The target is an alpha/beta hydrolase family protein from Gammaproteobacteria.

Target sequence: MGHSTGAFNVMSAVYHPKPNTIQCLGNIKAIFGLAGPYHFDYKGDPLAEDAFDQSISYKEVMPYYFVNQNHIKHYLLMAENDQLVKKENTFDLDQALRQSGNHSHIAVIPKTGHITILASLSSFVSHYFRTKRTILHFLDEVF

Starting minibinder sequence: SERNERYFDAGVKVAAQMPPDASFEEREKRLREELGFSEDSPPEEVQIARQLLLTFFYFPPFFPKKN

Backbone model:
């Protein structure tokens, strides 16, 4: 599972052709992405400046462009009221996954924003935010 | 299920306790301790817990700055 740039990192580790050192990728059964920036143009975006090399085209970077067929279950969670990561990141990745013949499922978590979709995993607020319940429901499908 | 919730809660706890630069091996060791796994534990259960840790709580930056 990854949140925001963490979701970008896990999807890129699976799909991008750049070699990486993560040894367990062949054994992944499911990916949970929370509010991930999977398909957007970061050119001129000051919030993306530290995360992305502005001299490289986003079409060479974003995992959306490198999706291929596998047996991984994808659960793409997005915040209903995300003000930082546009919903097209999730919808576009879902479409690319499905067009490649992959499992993909989008879940919109009501009453959450970009931060609260993750922060709601604490036991205090889990009754109000549905993130944890939704993840556990999907985990029962995988394991 | 109670197993999946227990493993998920353990993963959240390990993620909150570990330094950001802790290795996957260090996180896996802590996860095994949290869940009470031993060398005799069923391999399937250990693999599920590793999948949860790997999938849910640890992926390094994919594009580090080029040297």
């Amino acid at each position: 599972m990854g949140h925001s740039t963490g979701a970008f990192n896990v999807m890129s580790a699976v799909y991008h052709p750049k070699p990486n050192t993560i040894q367990c990728l062949g054994n992944i059964k499911a990916i949970f992405g929370l509010a991930g920036p999977y398909h957007f143009d970061y050119k001129g975006d000051p919030l993306a400046e530290d995360a992305f090399d502005q001299s490289i085209s986003y079409k060479e970077v974003m995992p959306y462009y490198f999706v291929n067929q596998n047996h991984i279950k994808h659960y793409l969670l997005m915040a209903e009221n995300d003000q930082l990561v546009k919903k097209e990141n999730t919808f576009d990745l879902d479409q690319a996954l499905r067009q490649s013949g992959n499992h993909s499922h989008i879940a919109v978590i009501p009453k959450t924003g970009h931060i609260t979709i993750l922060a709601s995993l604490s036991s205090f607020v889990s009754h109000y935010f549905r993130t944890k319940r939704t993840i556990l429901h999907f985990l029962d499908e995988v394991f | 299920s109670e197993r999946n919730e227990r493993y998920f809660d353990a993963g959240v706890k390990v993620a909150a306790q570990m330094p950001p630069d802790a290795s996957f091996e260090e996180r896996e060791k802590r996860l095994r301790e949290e869940l009470g796994f031993s060398e005799d534990s069923p391999p399937e259960e250990v693999q599920i817990a590793r999948q949860l840790l790997l999938t849910f709580f640890y992926f390094p930056p994919f594009f580090p700055k080029k040297n």

All structures and binding effects described here are computed predictions, not experimental findings.

What does Phe59→Met do to the binder, given that this loop residue rests against the target's Asn9, Val10, Ala13, Ile22 and Leu25?

Prediction: The candidate performs about as well in silico as the starting design, which remains the baseline. Met59 touches only target Gly6, and binder Phe62 loses its backbone hydrogen bond to target Lys18. The contacts do not explain why these losses are tolerated.

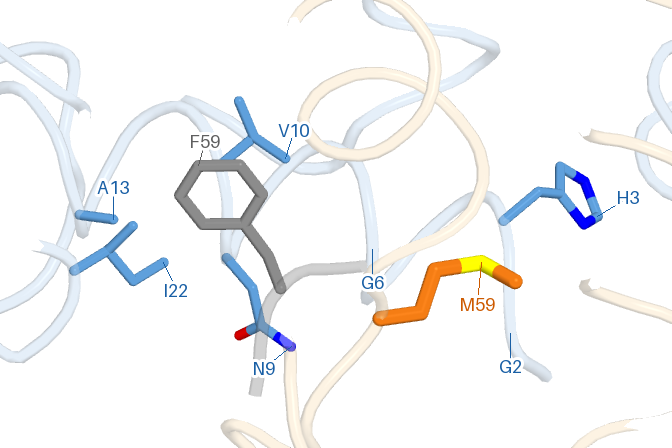
Phe59→Met, with the old side chain gray, the new one orange, and target residues including Gly6, Asn9, Val10 and Ile22 blue. Each close-up shows one of several predicted models, with close polar atoms joined by dashes; the text goes by what most predictions agree on, which may be fewer bonds.

Binder Phe56, in helix 3, lies against target Met1. What follows from adding a hydroxyl with Phe56→Tyr?

Prediction: Modelled binding is essentially unchanged, and the baseline stays. Tyr56 keeps the Met1 contact, probably because the aromatic ring is preserved.

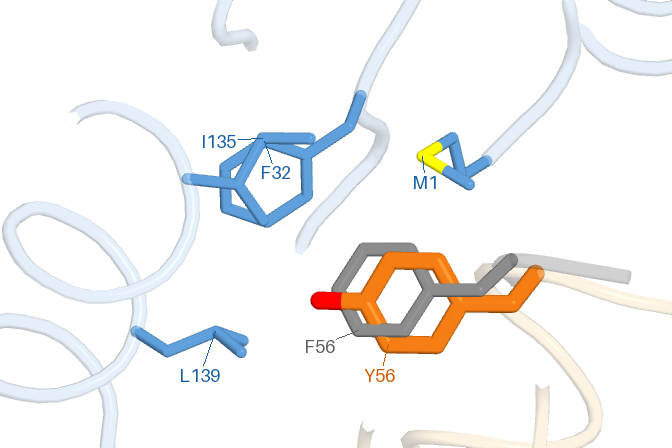
Phe56→Tyr beside target Met1, Phe32, Ile135 and Leu139.

Asp9, in binder helix 1, forms a salt bridge with target Lys132, while loop residue Phe63 meets target Phe8, His16, Lys18 and Val61. How does Asp9→Leu/Phe63→Leu fare?

Prediction: The pair is predicted to destabilize the complex and is dropped. No reliable pose emerges. Losing either the charge pairing or the ring's broad surface could be responsible.

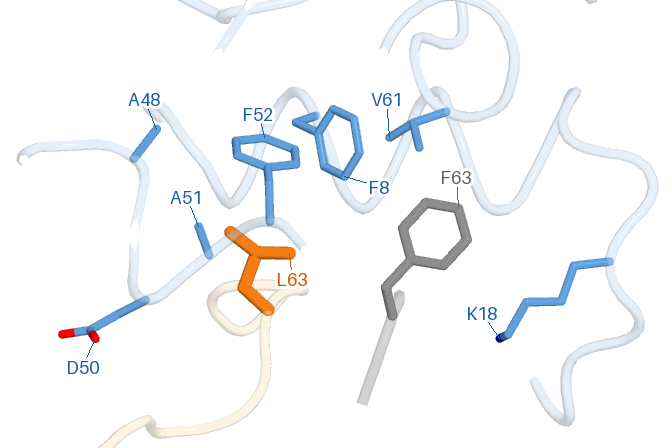
Phe63→Leu, overlaid on the baseline pose, near target Phe8, Lys18 and Val61.

The binder's loop residue Phe57 only grazes target Met1. What comes of enlarging it with Phe57→Trp?

Prediction: The candidate ties with the baseline in silico and is not kept. Tryptophan also just brushes Met1, so its extra surface apparently goes unused.

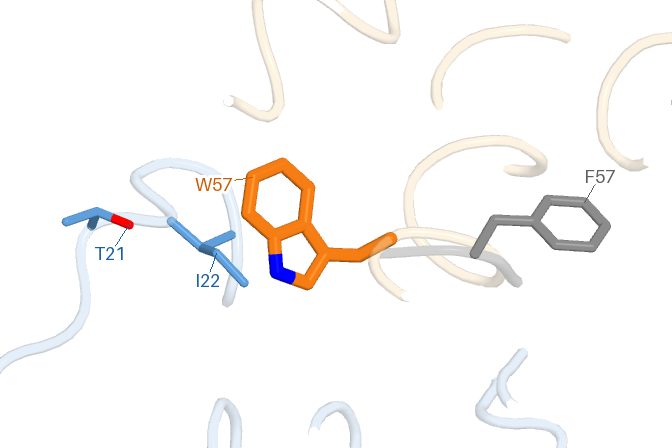
Phe57→Trp near target Thr21 and Ile22, with the old binder overlaid on the new pose.

In binder helix 1, Phe8 nestles among target Leu121, Lys132, Ile135, Leu136 and Leu139. What if Phe8→Met/Phe56→Ile replaces both this ring and the one touching target Met1?

Prediction: Expected binding is much the same, so the baseline stands. Met8 keeps all those partners except Leu139, which Ile56 now touches, while binder Phe62 loses its hydrogen bond to target Lys18. Nonaromatic hydrophobic side chains seem able to cover this patch.

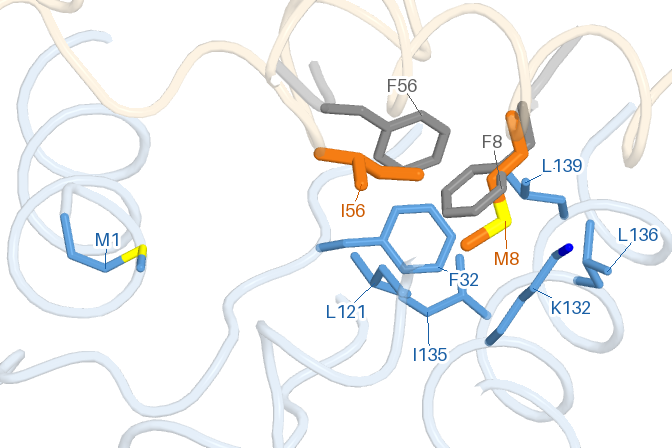
Phe8→Met/Phe56→Ile among target Met1, Leu121, Ile135, Leu136 and Leu139.

What about Phe56→Gln/Pro64→Arg, which changes the binder's ring beside target Met1 and a loop proline with no stable partner?

Prediction: Computed binding hardly moves, and neither edit is kept. Gln56 makes a backbone-to-backbone hydrogen bond with Met1, which needs no ring, and Arg64 skims target Ala51. Binder Phe8 and Phe57 gain contacts while Gln51 and Phe59 lose some, perhaps an even trade.

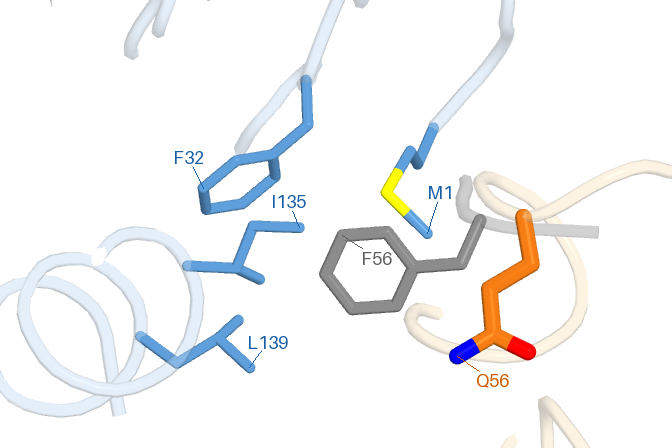
Phe56→Gln with target Met1, Phe32, Ile135 and Leu139.

Binder Asn4, in helix 1, hydrogen-bonds to target Asp140 and the Leu139 backbone. Thr55, in helix 3, touches target Met1 and bonds with it backbone to backbone. What does Asn4→His/Thr55→Lys do?

Prediction: This candidate is predicted to bind worse and is discarded. Its placement is uncertain. Histidine may miss asparagine's hydrogen bonds, or lysine may bring a charge into largely nonpolar surroundings.

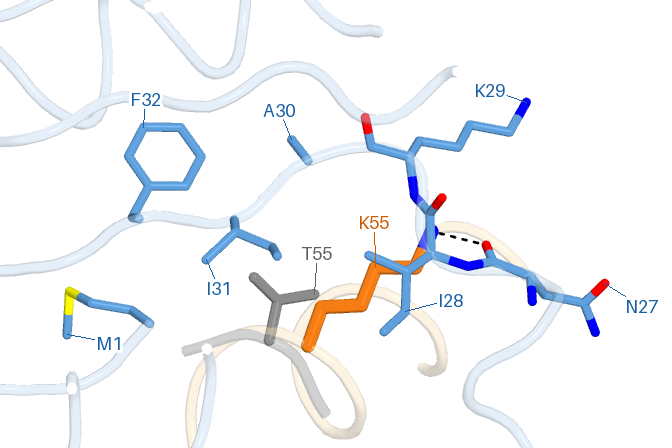
Thr55→Lys near target Met1, Ile28, Ala30 and Phe32.

Both Thr55 and Phe56 of the binder contact target Met1. How does the complex respond to Thr55→Leu/Phe56→Gly?

Prediction: Its modelled stability is about the same, and the baseline holds. Leu55 retains the backbone bond to Met1, while Gly56 makes only glancing contact with target Met1 and Gly2. Neither original side chain seems essential here.

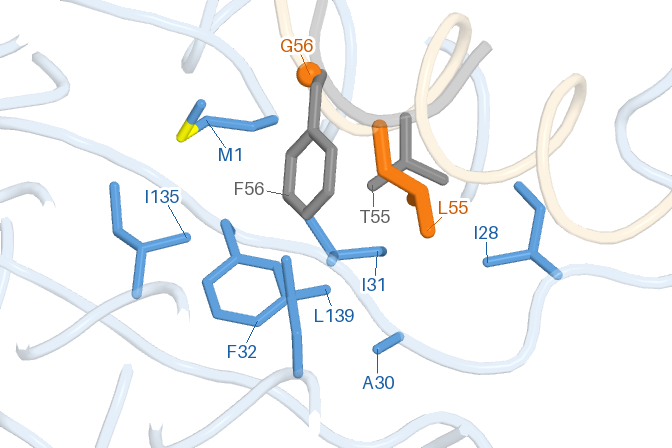
Thr55→Leu/Phe56→Gly beside target Met1, Ala30, Phe32 and Ile135.

Gln47, in binder helix 3, lightly brushes target Asn27. What happens when Gln47→Glu gives it a negative charge?

Prediction: The edit is predicted to stabilize the complex, and this candidate becomes the baseline. Glu47 has no persistent target contact, so the benefit may be indirect. Binder Phe24 and Leu54 now meet target Leu25, and Arg50 hydrogen-bonds to its backbone, although binder Gln51, Leu54 and Phe59 let go of target Ile28, Cys24 and Asn9, respectively.

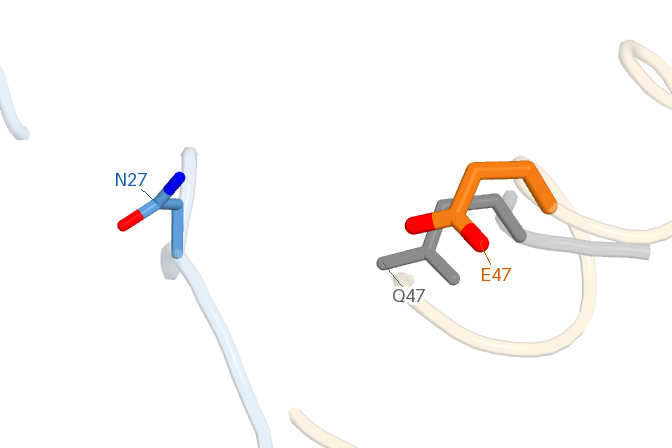
Gln47→Glu next to target Asn27.

Binder Glu5, in helix 1, forms a salt bridge with target Lys132 and touches Leu136. What results from Glu5→Phe/Phe63→Asp, which also replaces the ring against target Phe8, His16, Lys18 and Val61?

Prediction: The candidate underperforms in silico and is set aside, with no dependable pose. Plausible causes are the removal of a salt bridge and the arrival of a charge at an aromatic contact, but they cannot be separated.

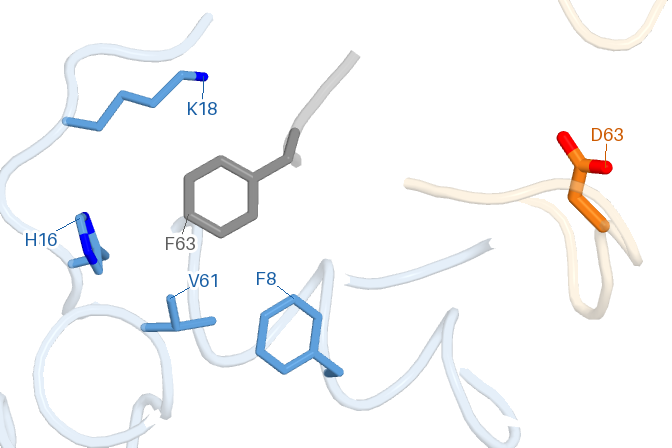
Phe63→Asp, superimposed on the baseline pose, with target Phe8, His16, Lys18 and Val61.

Binder Asn4 now leans on target Leu139 and hydrogen-bonds to Asp140. What does Asn4→Arg do on its own?

Prediction: Binding is predicted to worsen, so asparagine stays. The binder cannot be placed with confidence. Arginine could in principle pair with Asp140, but this site may need the reach and geometry of a short amide, which would also fit the histidine candidate.

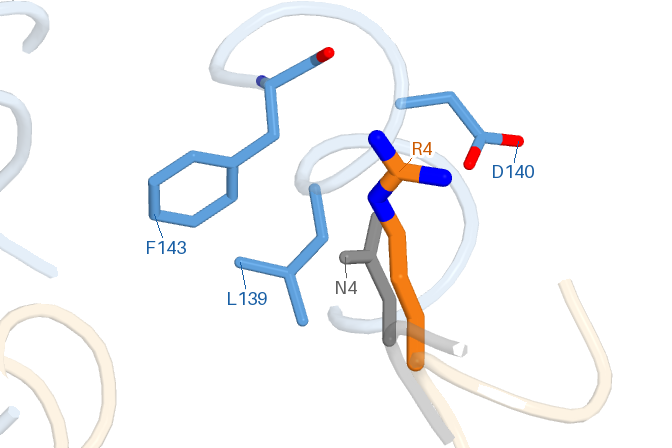
Asn4→Arg beside target Leu139, Asp140 and Phe143.

Target Leu25 touches Phe24 of binder helix 2 and accepts a backbone hydrogen bond from Arg50 of helix 3. How does Phe24→Leu/Arg50→Lys compare with the baseline?

Prediction: It underperforms in silico and is not carried forward. Neither new residue holds a target contact, possibly because both are shorter. Binder Leu54 shifts from target Leu25 to Cys24, and binder Ser1 and Tyr58 lose contacts while Phe59 gains some.

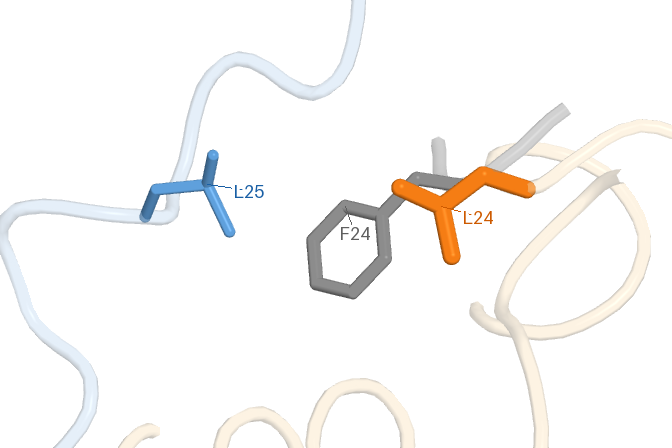
Phe24→Leu next to target Leu25.

Neither Glu2, in binder helix 1, nor Phe37, in a loop, consistently touches the target. What should we expect from Glu2→Lys/Phe37→Leu?

Prediction: The candidate outperforms the baseline in silico and replaces it. The new residues also lack stable target contacts, so the interface offers no explanation, and neither edit can be credited alone.

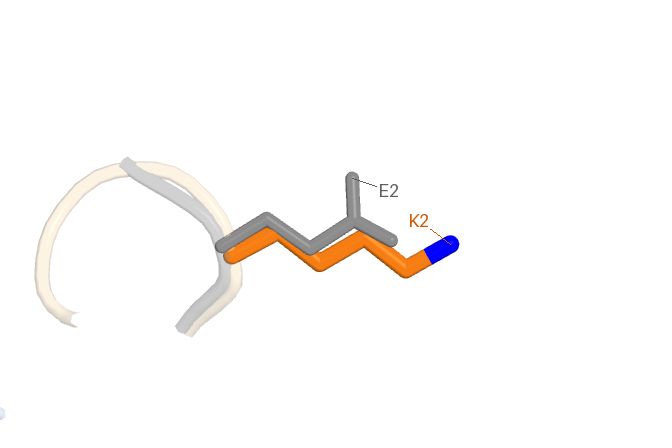
Glu2→Lys, with no target residue near enough to draw.

Binder Phe8 still sits among target Leu121, Lys132, Ile135, Leu136 and Leu139. Phe56 now touches target Met1, Phe32, Ile135 and Leu139, with a backbone bond to Met1. What does Phe8→Tyr/Phe56→Tyr bring?

Prediction: Together the edits are predicted to destabilize the complex, and both are dropped. Tyr8 keeps its neighbors and adds a hydrogen bond to the Leu121 backbone, but Tyr56 retains only its packing against Met1. Burying hydroxyls in this greasy region may cost more than the new bond repays. Tyr56 was neutral on an earlier baseline, but its surroundings have changed, so either edit could be responsible.

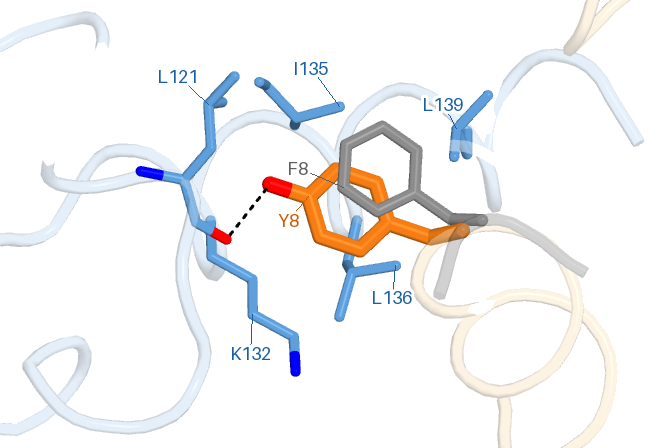
Phe8→Tyr among target Leu121, Lys132, Ile135, Leu136 and Leu139.

Gln51, in binder helix 3, hydrogen-bonds to the backbone of target Asn27 and Lys29 and lies against Lys29 and Phe143. Where does Gln51→Ile lead?

Prediction: The candidate is predicted to bind better and becomes the baseline. The pose shifts, with Ile51 settling against target Ala30, Phe32 and Phe143. Binder Glu5, Phe24 and Glu44 gain packing against target Lys132, Ile22 and Phe143, respectively, while binder Arg3 and Thr55 lose hydrogen bonds. Covering nonpolar surface probably outweighs the lost polar bonds, which must compete with water.

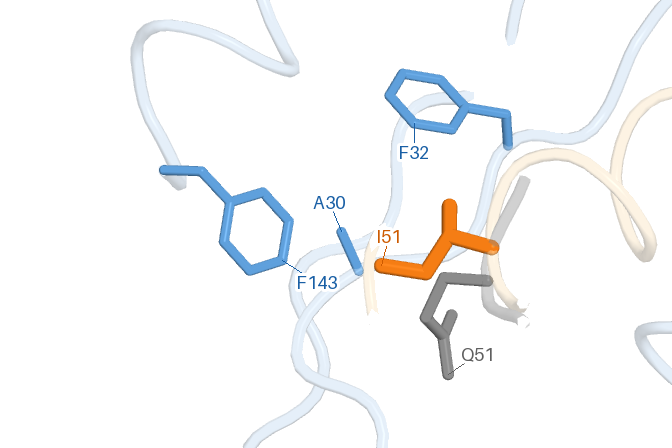
Gln51→Ile with target Ala30, Phe32 and Phe143, the old binder superimposed on the new pose.

Binder Arg50 now hydrogen-bonds to the backbone of target Gln23, and Phe57 scarcely reaches target Gly6. What is the effect of Arg50→Gln/Phe57→Ser?

Prediction: The pair is predicted to stabilize the complex, and both edits are kept. Gln50 rests on target Cys24, while Ser57 has no lasting partner. Binder Phe24 also reaches Cys24, Ile51 adds target Ile28, and the Phe62 backbone bonds to target Asn9. A closer overall fit may be the reason, though neither edit is tested alone.

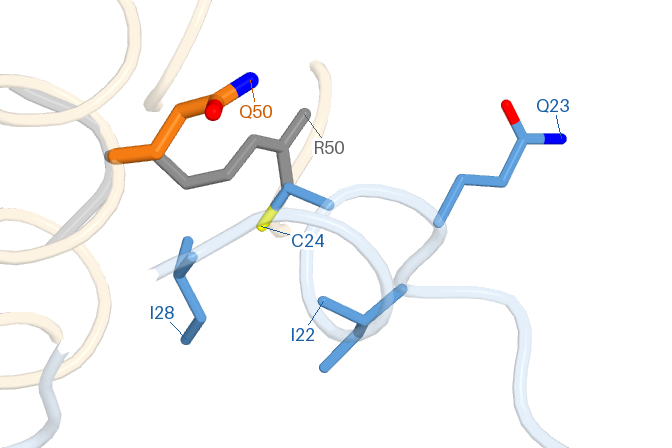
Arg50→Gln near target Ile22, Gln23, Cys24 and Ile28.

This candidate is the best overall and is predicted to bind far better than the starting design, with a confidently modelled interface. It carries Glu2→Lys/Phe37→Leu/Gln47→Glu/Arg50→Gln/Gln51→Ile/Phe57→Ser.

Final sequence: SKRNERYFDAGVKVAAQMPPDASFEEREKRLREELGLSEDSPPEEVEIAQILLLTFSYFPPFFPKKN

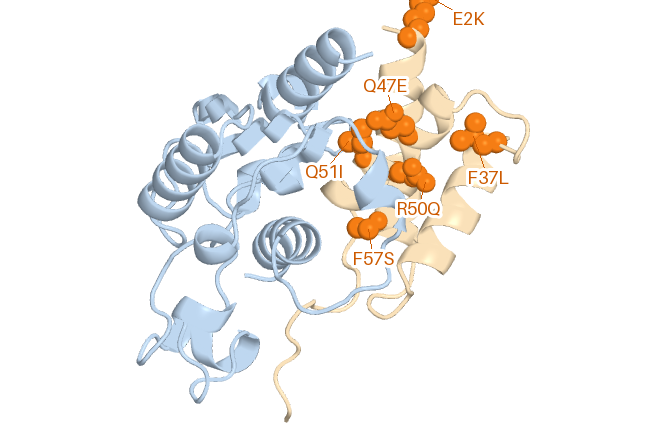
The whole final complex, with the target pale blue, the binder pale orange, and side chains that differ from the start as orange spheres.

So what does this target want from a binder? The predictions favor a hydrophobic center. Binder position 51 suits a branched nonpolar side chain facing target Ile28, Ala30, Phe32 and Phe143. Binder Phe8 and Phe56 cover target Leu121 and Ile135, and a methionine and isoleucine pair is tolerated at these positions in the starting design. In the binder's loop, the rings of Phe59, Phe62 and Phe63 spread over the region around target Asn9, His16 and Lys18, although methionine can serve at 59 and position 62 is untested.

Around that center, the predictions favor well-matched polar groups: binder Asn4 against target Asp140, acidic residues at binder positions 5 and 9 against target Lys132, and binder Glu47, which forms a salt bridge with target Lys29 in the final model. Binder Phe24 and Gln50 cover target Cys24.

The clearest edit to avoid is arginine at binder position 4. With less certainty, because the edits come in pairs, the predictions also disfavor losing Phe63 along with either of those helix 1 acids, combining His4 with Lys55, combining Leu24 with Lys50, and placing tyrosine at both 8 and 56.